# Side-chain changes in a minibinder against a plasmid mobilization protein

## The starting design and its interface

The starting design was a 70-residue minibinder that laid two helices against a largely helical surface of a plasmid mobilization protein from Hyphomicrobiales. All structures and effects on binding described here were computed, not measured.

Target sequence, possibly a single domain of the protein: MGRPKVSEPRDRQFNLSLTASELASLQRRAEAVGMRPVHLGRALLLDENRKINSREKENHNCMERLIFTQLVRLGNNLNQLVRHLHRTGDPLPGDLAPLLNDIRQIIARVSS

Starting binder sequence: SERENLEELLSIIEKAEKNKEYVIKSIEEKIKQNISKIKRKNFKNTLKKVKNIFKILEEFEKLVIEKLKQ

Computed backbone of the complex, before any changes:
Amino acid sequence: MGRPKVSEPRDRQFNLSLTASELASLQRRAEAVGMRPVHLGRALLLDENRKINSREKENHNCMERLIFTQLVRLGNNLNQLVRHLHRTGDPLPGDLAPLLNDIRQIIARVSS
Amino acid sequence: SERENLEELLSIIEKAEKNKEYVIKSIEEKIKQNISKIKRKNFKNTLKKVKNIFKILEEFEKLVIEKLKQ
């Protein structure tokens, strides 16, 4: 086996047949780590796990923080609304109860 | 699964958003009625809080949709 050359072109192909479910799984995984399917497939074939792990870690951390931030804002605003309604004793205008229930379900779903 | 959880979450968000126009209009109609200054102030505060909740919910929906594309 020869030593790889500097700036070696990728001009050779290896064909691999996949079932529809196998291809969909590869595409979904590639999307999750922010890579094109062909690039993820090549990295997996060549045991280049550090490229995969680095991309996956960055993507998950960023999205998780954004979702958490919006959940905190939603919960705080819901609490403020509930406290306001309790303080005033006013009847629920426009059937607000279904809205509050749906928002509580959102918060419970994401927090669990 | 995570995808199933996100799809269910998106369904709940969409359900809550369908009530937006009705809830807002109902509060706005109460503000227009012949009611005390204190009651009108309270309904205006409720309306402001409800509108802010929907703004946050719409931002959250965009994040869920983006996550589902992954």

The binder's first helix ran from target Arg109, past Ile106 and Asp102, to the target loop containing Pro93. Its second helix returned along target His84, Leu81, Asn77 and Gln70 to Met63. Each round altered the parent, meaning the best binder so far, and was judged against it.

## Contacts around target Asp102

Round 1 introduced p.Ala16Thr in the first helix, where the alanine rested against target Asp102. What the change did to predicted binding was weaken it, and the parent was kept. The variant could not be placed reliably on the target. Threonine is larger than alanine and less suited to a helix, which this parent may have accommodated poorly.

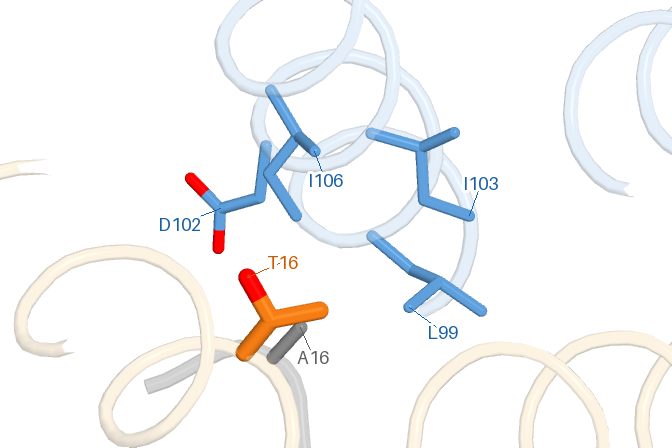
The p.Ala16Thr change is shown with the old side chain in gray, the new one in orange, and target Leu99, Asp102, Ile103 and Ile106 in blue. The close-ups each come from a single predicted structure, whose polar contacts are dashed; the description keeps to bonds found in a majority of the models.

In round 2, p.Lys15Tyr replaced the neighbouring lysine, which formed a salt bridge with target Asp102. After this change, the binder was predicted to hold the target far more loosely than the parent did. No dependable bound structure emerged, but losing the positive charge opposite the aspartate was a plausible cause.

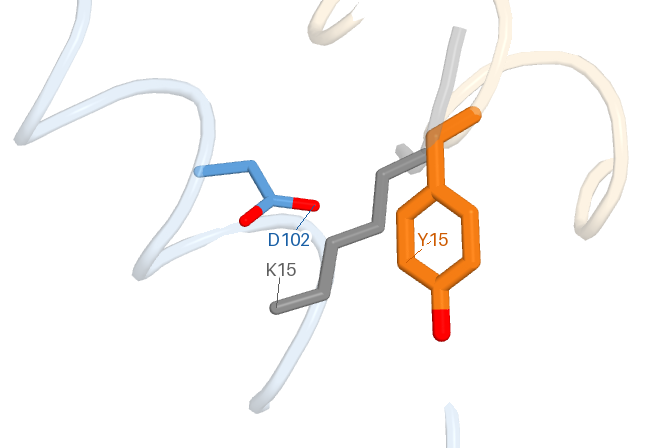
The p.Lys15Tyr change is shown beside target Asp102.

## Along the binder's second helix

Round 3 tested p.Ile53Ser at an isoleucine nestled among target Asn77, Leu81 and Ile103. Applied to this binder, the change was predicted to be highly detrimental to binding. The variant's placement was uncertain. A small, polar serine probably could not cover the hydrophobic surface offered by the target's leucine and isoleucine.

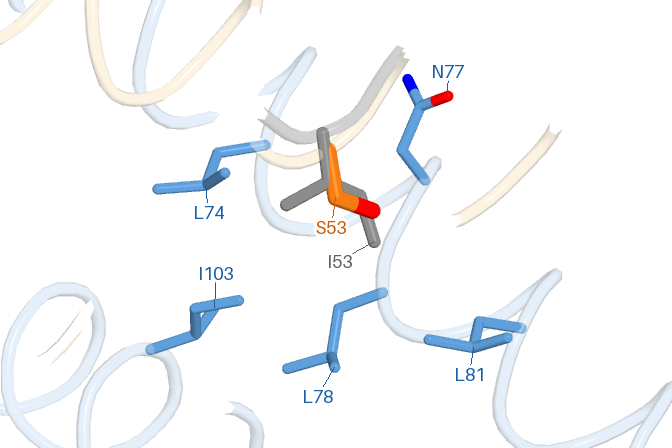
The p.Ile53Ser variant is laid onto the parent's pose, with target Leu74, Asn77, Leu78, Leu81 and Ile103.

In round 4, p.Glu59Tyr removed a glutamate that formed a salt bridge with target Arg73. Its computed effect was to leave binding about as it was, so the glutamate stayed. The tyrosine leaned on target Gln70, and binder Lys67 gained a salt bridge with target Glu64. These contacts may have offset the lost charge pair, or that pair may have contributed little.

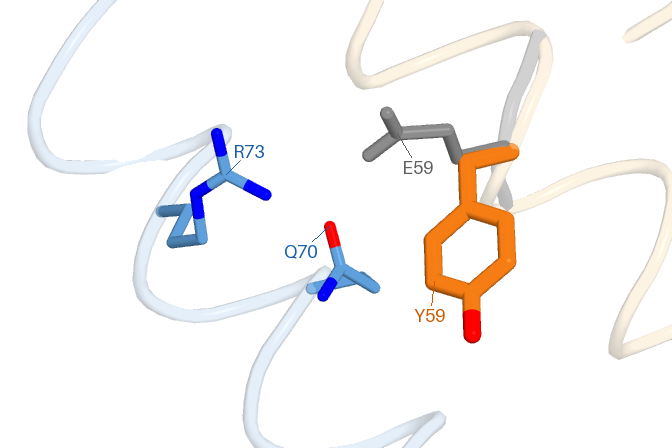
The p.Glu59Tyr change is shown with target Gln70 and Arg73.

Round 5 made p.Ile53Tyr, again replacing the isoleucine that met target Asn77, Leu81 and Ile103. Afterwards, the binder's modelled grip was far looser than the parent's, and no trustworthy arrangement of the complex was obtained. Alongside the serine result, this suggested a hydrophobic site with too little room for an aromatic ring and its hydroxyl group.

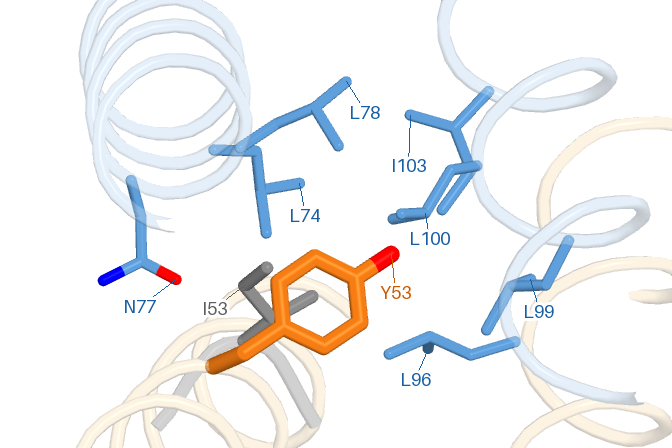
The p.Ile53Tyr change is shown among target residues including Leu74, Asn77, Leu78, Leu99 and Ile103.

Round 6 replaced the same isoleucine through p.Ile53Val. In this binder, the change was predicted to be neutral for binding, and it was not adopted. Valine touched target Asn77 but no longer reached Leu81 or Ile103, while binder Ile12 gained contact with target Asp102. A branched aliphatic side chain of moderate size appeared to matter more here than any single contact.

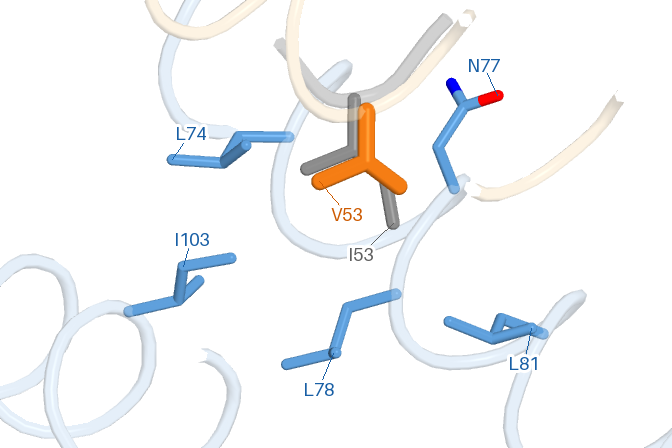
The p.Ile53Val change is shown with target Leu74, Asn77, Leu78, Leu81 and Ile103.

In round 7, p.Leu63Glu replaced a leucine lying against target Leu66, Ile67 and Gln70. What this did to computed binding was weaken it sharply. The complex had no well-defined structure, probably because a carboxylate is costly to strip of water and press against nonpolar side chains.

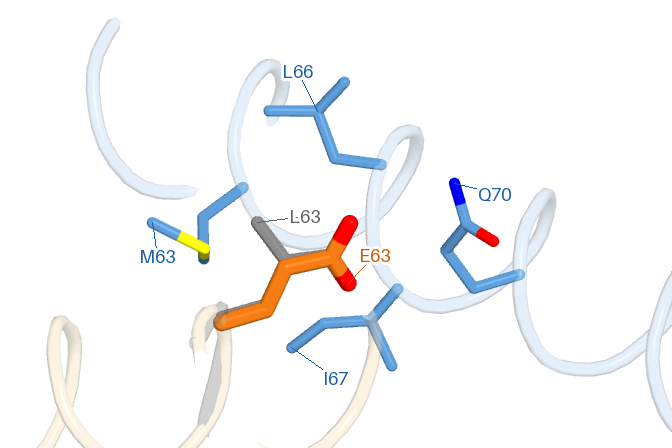
The p.Leu63Glu variant is laid onto the parent's pose, with target Met63, Leu66, Ile67 and Gln70.

Round 8 introduced p.Lys69Arg near the binder's C-terminus, where the lysine made no consistent contact with the target. After the change, the binder was expected to hold on more tightly than the parent, and it became the new parent. The arginine also lacked a lasting target partner, although distant binder Ile12 gained contact with target Asp102. The contacts did not explain the improvement.

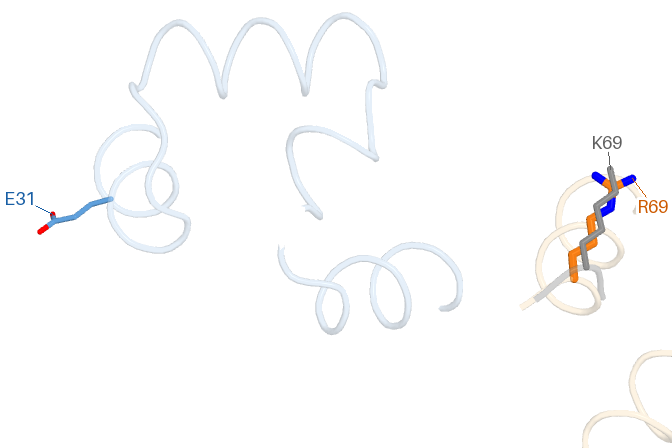
The p.Lys69Arg change is shown with target Glu31.

## Both helices and the surface around target Ile106

In round 9, p.Ile12Glu altered the first-helix isoleucine that now touched target Asp102 and Ile106. Applied to this parent, it was predicted to be severely detrimental, and the binder's position became unreliable. Glutamate would have put a negative charge near the target's aspartate while removing hydrophobic cover from its isoleucine, and either could have contributed.

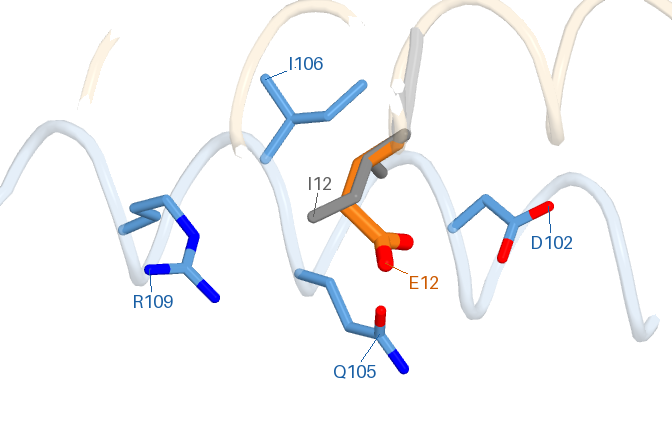
The p.Ile12Glu variant is laid onto the parent's pose, with target Asp102, Gln105, Ile106 and Arg109.

Round 10 combined p.Thr46Ser and p.Leu63Pro. The threonine had formed a hydrogen bond with target His84, and the leucine had rested on target Met63, Leu66 and Ile67. The pair's effect was to weaken predicted binding greatly, leaving no credible bound arrangement. Serine retains a hydroxyl group, whereas proline disrupts helices and offers less hydrophobic surface than leucine. Proline was therefore the likelier cause, although the changes were not separated.

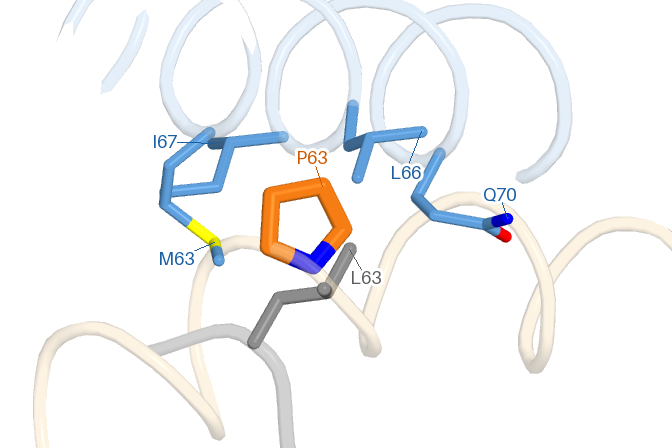
The p.Leu63Pro change is shown with the variant laid onto the parent's pose, beside target Met63, Leu66, Ile67 and Gln70.

Round 11 paired p.Ser26Pro, at a first-helix serine with no regular target contact, with p.Glu59Asp, which shortened the side chain bridging to target Arg73. With both changes, the binder was modelled as holding on far more loosely than the parent, and its contacts could not be assigned. Since position 59 had tolerated tyrosine, distortion of the helix by proline seemed plausible. Aspartate is also a poorer helix former than glutamate, however, and may have shared the blame.

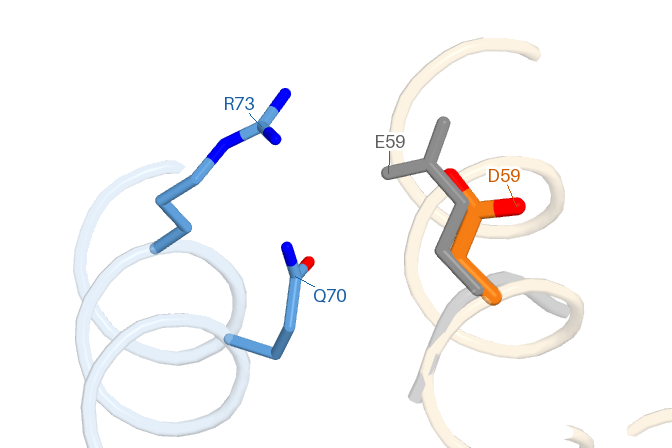
The p.Glu59Asp change is shown with target Gln70 and Arg73.

In round 12, p.Phe60Asn replaced a second-helix ring that spanned target Ile67, Gln70 and Ile106. The change was predicted to be very harmful to this binder's association with the target. Asparagine kept only the contact with target Gln70, suggesting that a short, polar amide was a poor match for the surrounding hydrophobic surface.

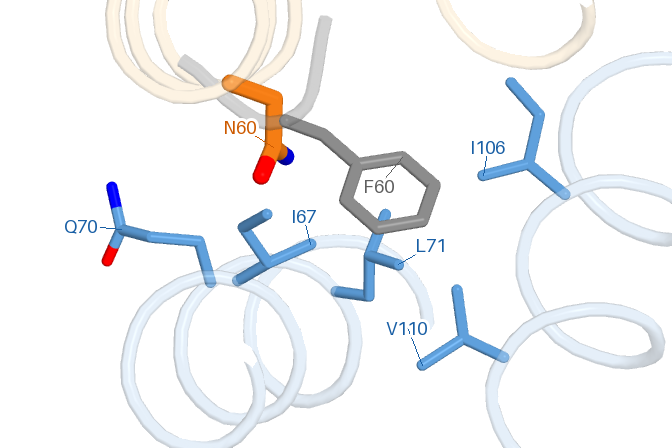
The p.Phe60Asn change is shown with target Ile67, Gln70, Leu71, Ile106 and Val110.

Round 13 brought p.Leu9Gln and p.Ile13Thr together in the first helix. The leucine had lain against target Ile106 and Val110, while the isoleucine only grazed target Ile106. What they did to modelled binding was weaken it substantially, and the variant could not be positioned with certainty. Added polarity opposite a nonpolar patch was a likely reason, but neither change was tested alone.

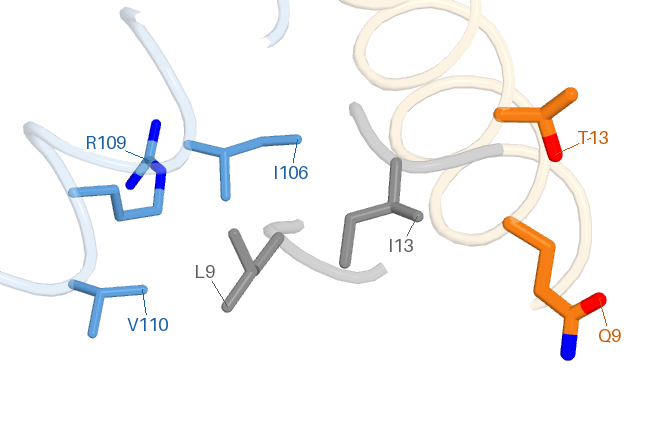
The variant carrying p.Leu9Gln and p.Ile13Thr is laid onto the parent's pose, with target Ile106, Arg109 and Val110.

## The target loop and its flanking helices

Round 14 combined p.Phe43Tyr, at a ring touching Asp90 in the target loop, with p.Phe60Leu, at the ring contacting target Ile67, Gln70 and Ile106. After these changes, the binder was predicted to hold the target more tightly than the parent, and both were carried forward. Binder Tyr43 stayed against target Asp90, while binder Leu60 kept target Ile67 and Gln70 but lost Ile106. Leucine may have preserved hydrophobic contact in a better-fitting shape, although this round alone could not assign the credit.

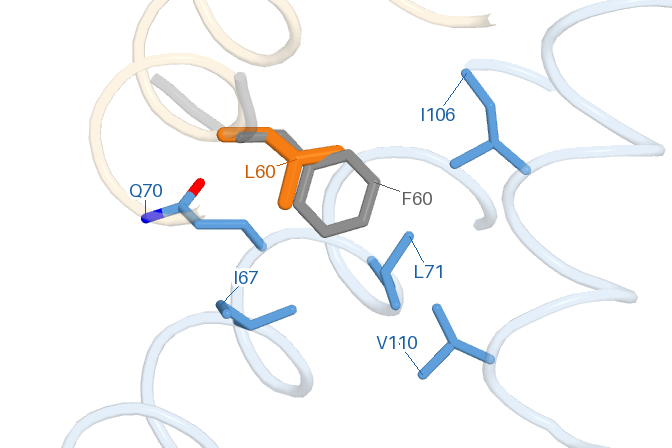
The p.Phe60Leu change is shown with target Ile67, Gln70, Leu71, Ile106 and Val110.

Round 15 repeated p.Ala16Thr in the new parent, whose alanine only brushed target Leu99 and Asp102. Applied to this binder, the change was predicted to be neutral, and alanine was retained. The threonine settled against target Leu99. The contrast with round 1 suggested that its cost depended on the rest of the binder, perhaps through the seating of the first helix.

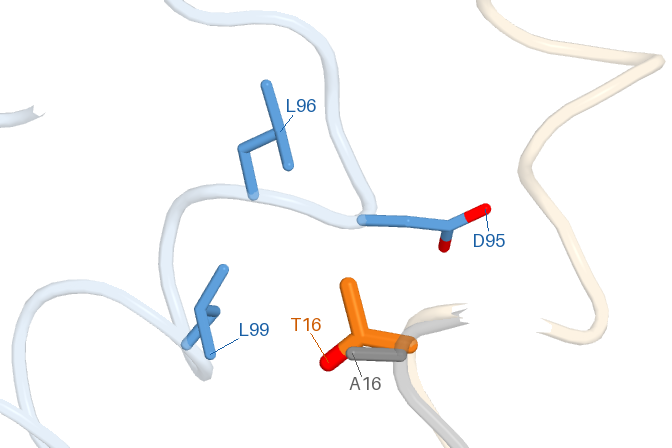
The p.Ala16Thr change is shown with the parent laid onto the variant's pose, beside target Asp95, Leu96 and Leu99.

In round 16, p.Tyr43Phe removed the hydroxyl group from the ring beside target Asp90. This left predicted binding essentially as it was, and the parent kept its tyrosine. Phenylalanine made the same contact, so the hydroxyl appeared dispensable. The reversion thus pointed to p.Phe60Leu as the main source of the gain in round 14.

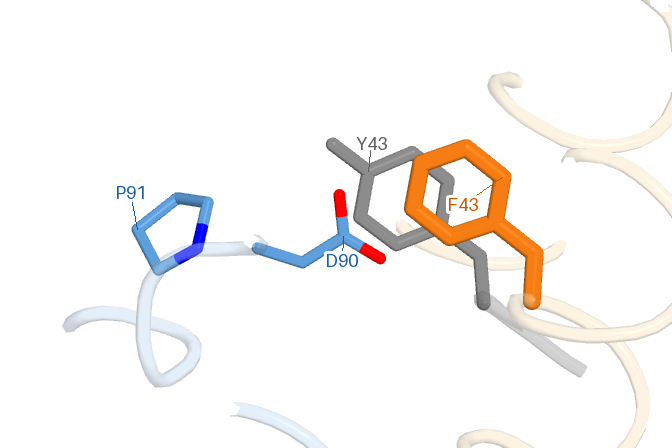
The p.Tyr43Phe change is shown with target Asp90 and Pro91.

Round 17 introduced p.Ile12Met at the isoleucine contacting target Asp102 and Ile106. Afterwards, the binder's computed hold was tighter than the parent's, and the variant became the parent. Methionine gave up target Asp102, kept Ile106 and reached Gln105 and Arg109. Unlike glutamate, it offered length and flexibility without charge, which probably suited the nonpolar portions of those target side chains.

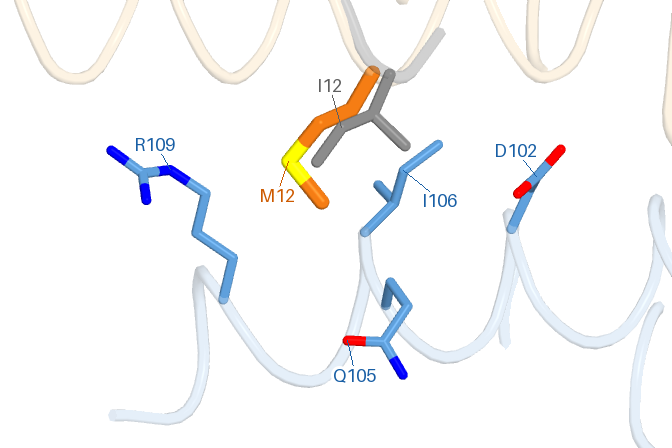
The p.Ile12Met change is shown with target Asp102, Gln105, Ile106 and Arg109.

In round 18, p.Phe54Gln replaced a second-helix ring resting on target Leu99. In this binder, the change was predicted to be strongly detrimental, and it was discarded. Glutamine found no stable target partner. Binder Asn19 and Lys20 now met target Leu99, and the asparagine formed a hydrogen bond with target Asp102. Meanwhile, binder Tyr43, Val50 and Glu59 lost their respective interactions with target Asp90, Leu81 and Arg73. Such widespread shifts suggested that the phenylalanine helped seat both helices.

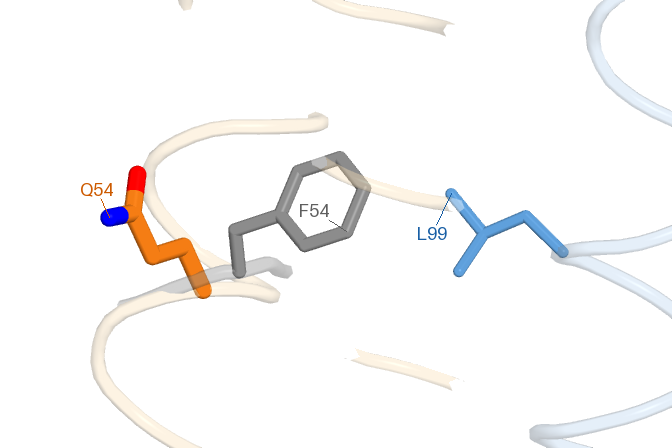
The p.Phe54Gln change is shown beside target Leu99.

## The whole interface

The best design came from round 17 and carried p.Ile12Met, p.Phe43Tyr, p.Phe60Leu and p.Lys69Arg. It was predicted to bind far better than the starting design, and its interface was modelled with confidence.

Final binder sequence: SERENLEELLSMIEKAEKNKEYVIKSIEEKIKQNISKIKRKNYKNTLKKVKNIFKILEELEKLVIEKLRQ

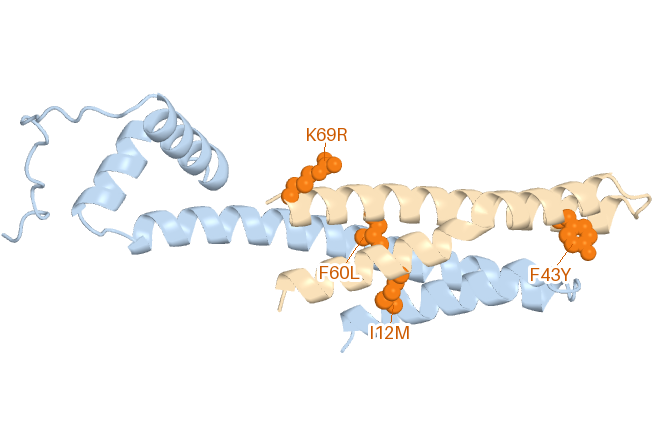
The final complex is shown with the target in pale blue, the binder in pale orange and the side chains that differ from the start as orange spheres.

Overall, the predictions favored a binder with a hydrophobic face of well-sized side chains. These were methionine at position 12 against target Ile106, isoleucine or valine at 53 near target Asn77, phenylalanine at 54 against target Leu99, and leucines at 60 and 63 around target Ile67. Nonpolar residues at binder positions 9 and 13 were also preferred, although they were tested only together. Among the binder's charged residues, the predictions favored Lys15 opposite target Asp102 and, for unclear reasons, Arg69. Binder position 59 tolerated tyrosine, position 43 accepted phenylalanine or tyrosine, and alanine was the safer choice at 16. The predictions disfavored polar or acidic replacements within the hydrophobic face, a bulky tyrosine at 53 and, on the evidence of paired changes, proline within either helix.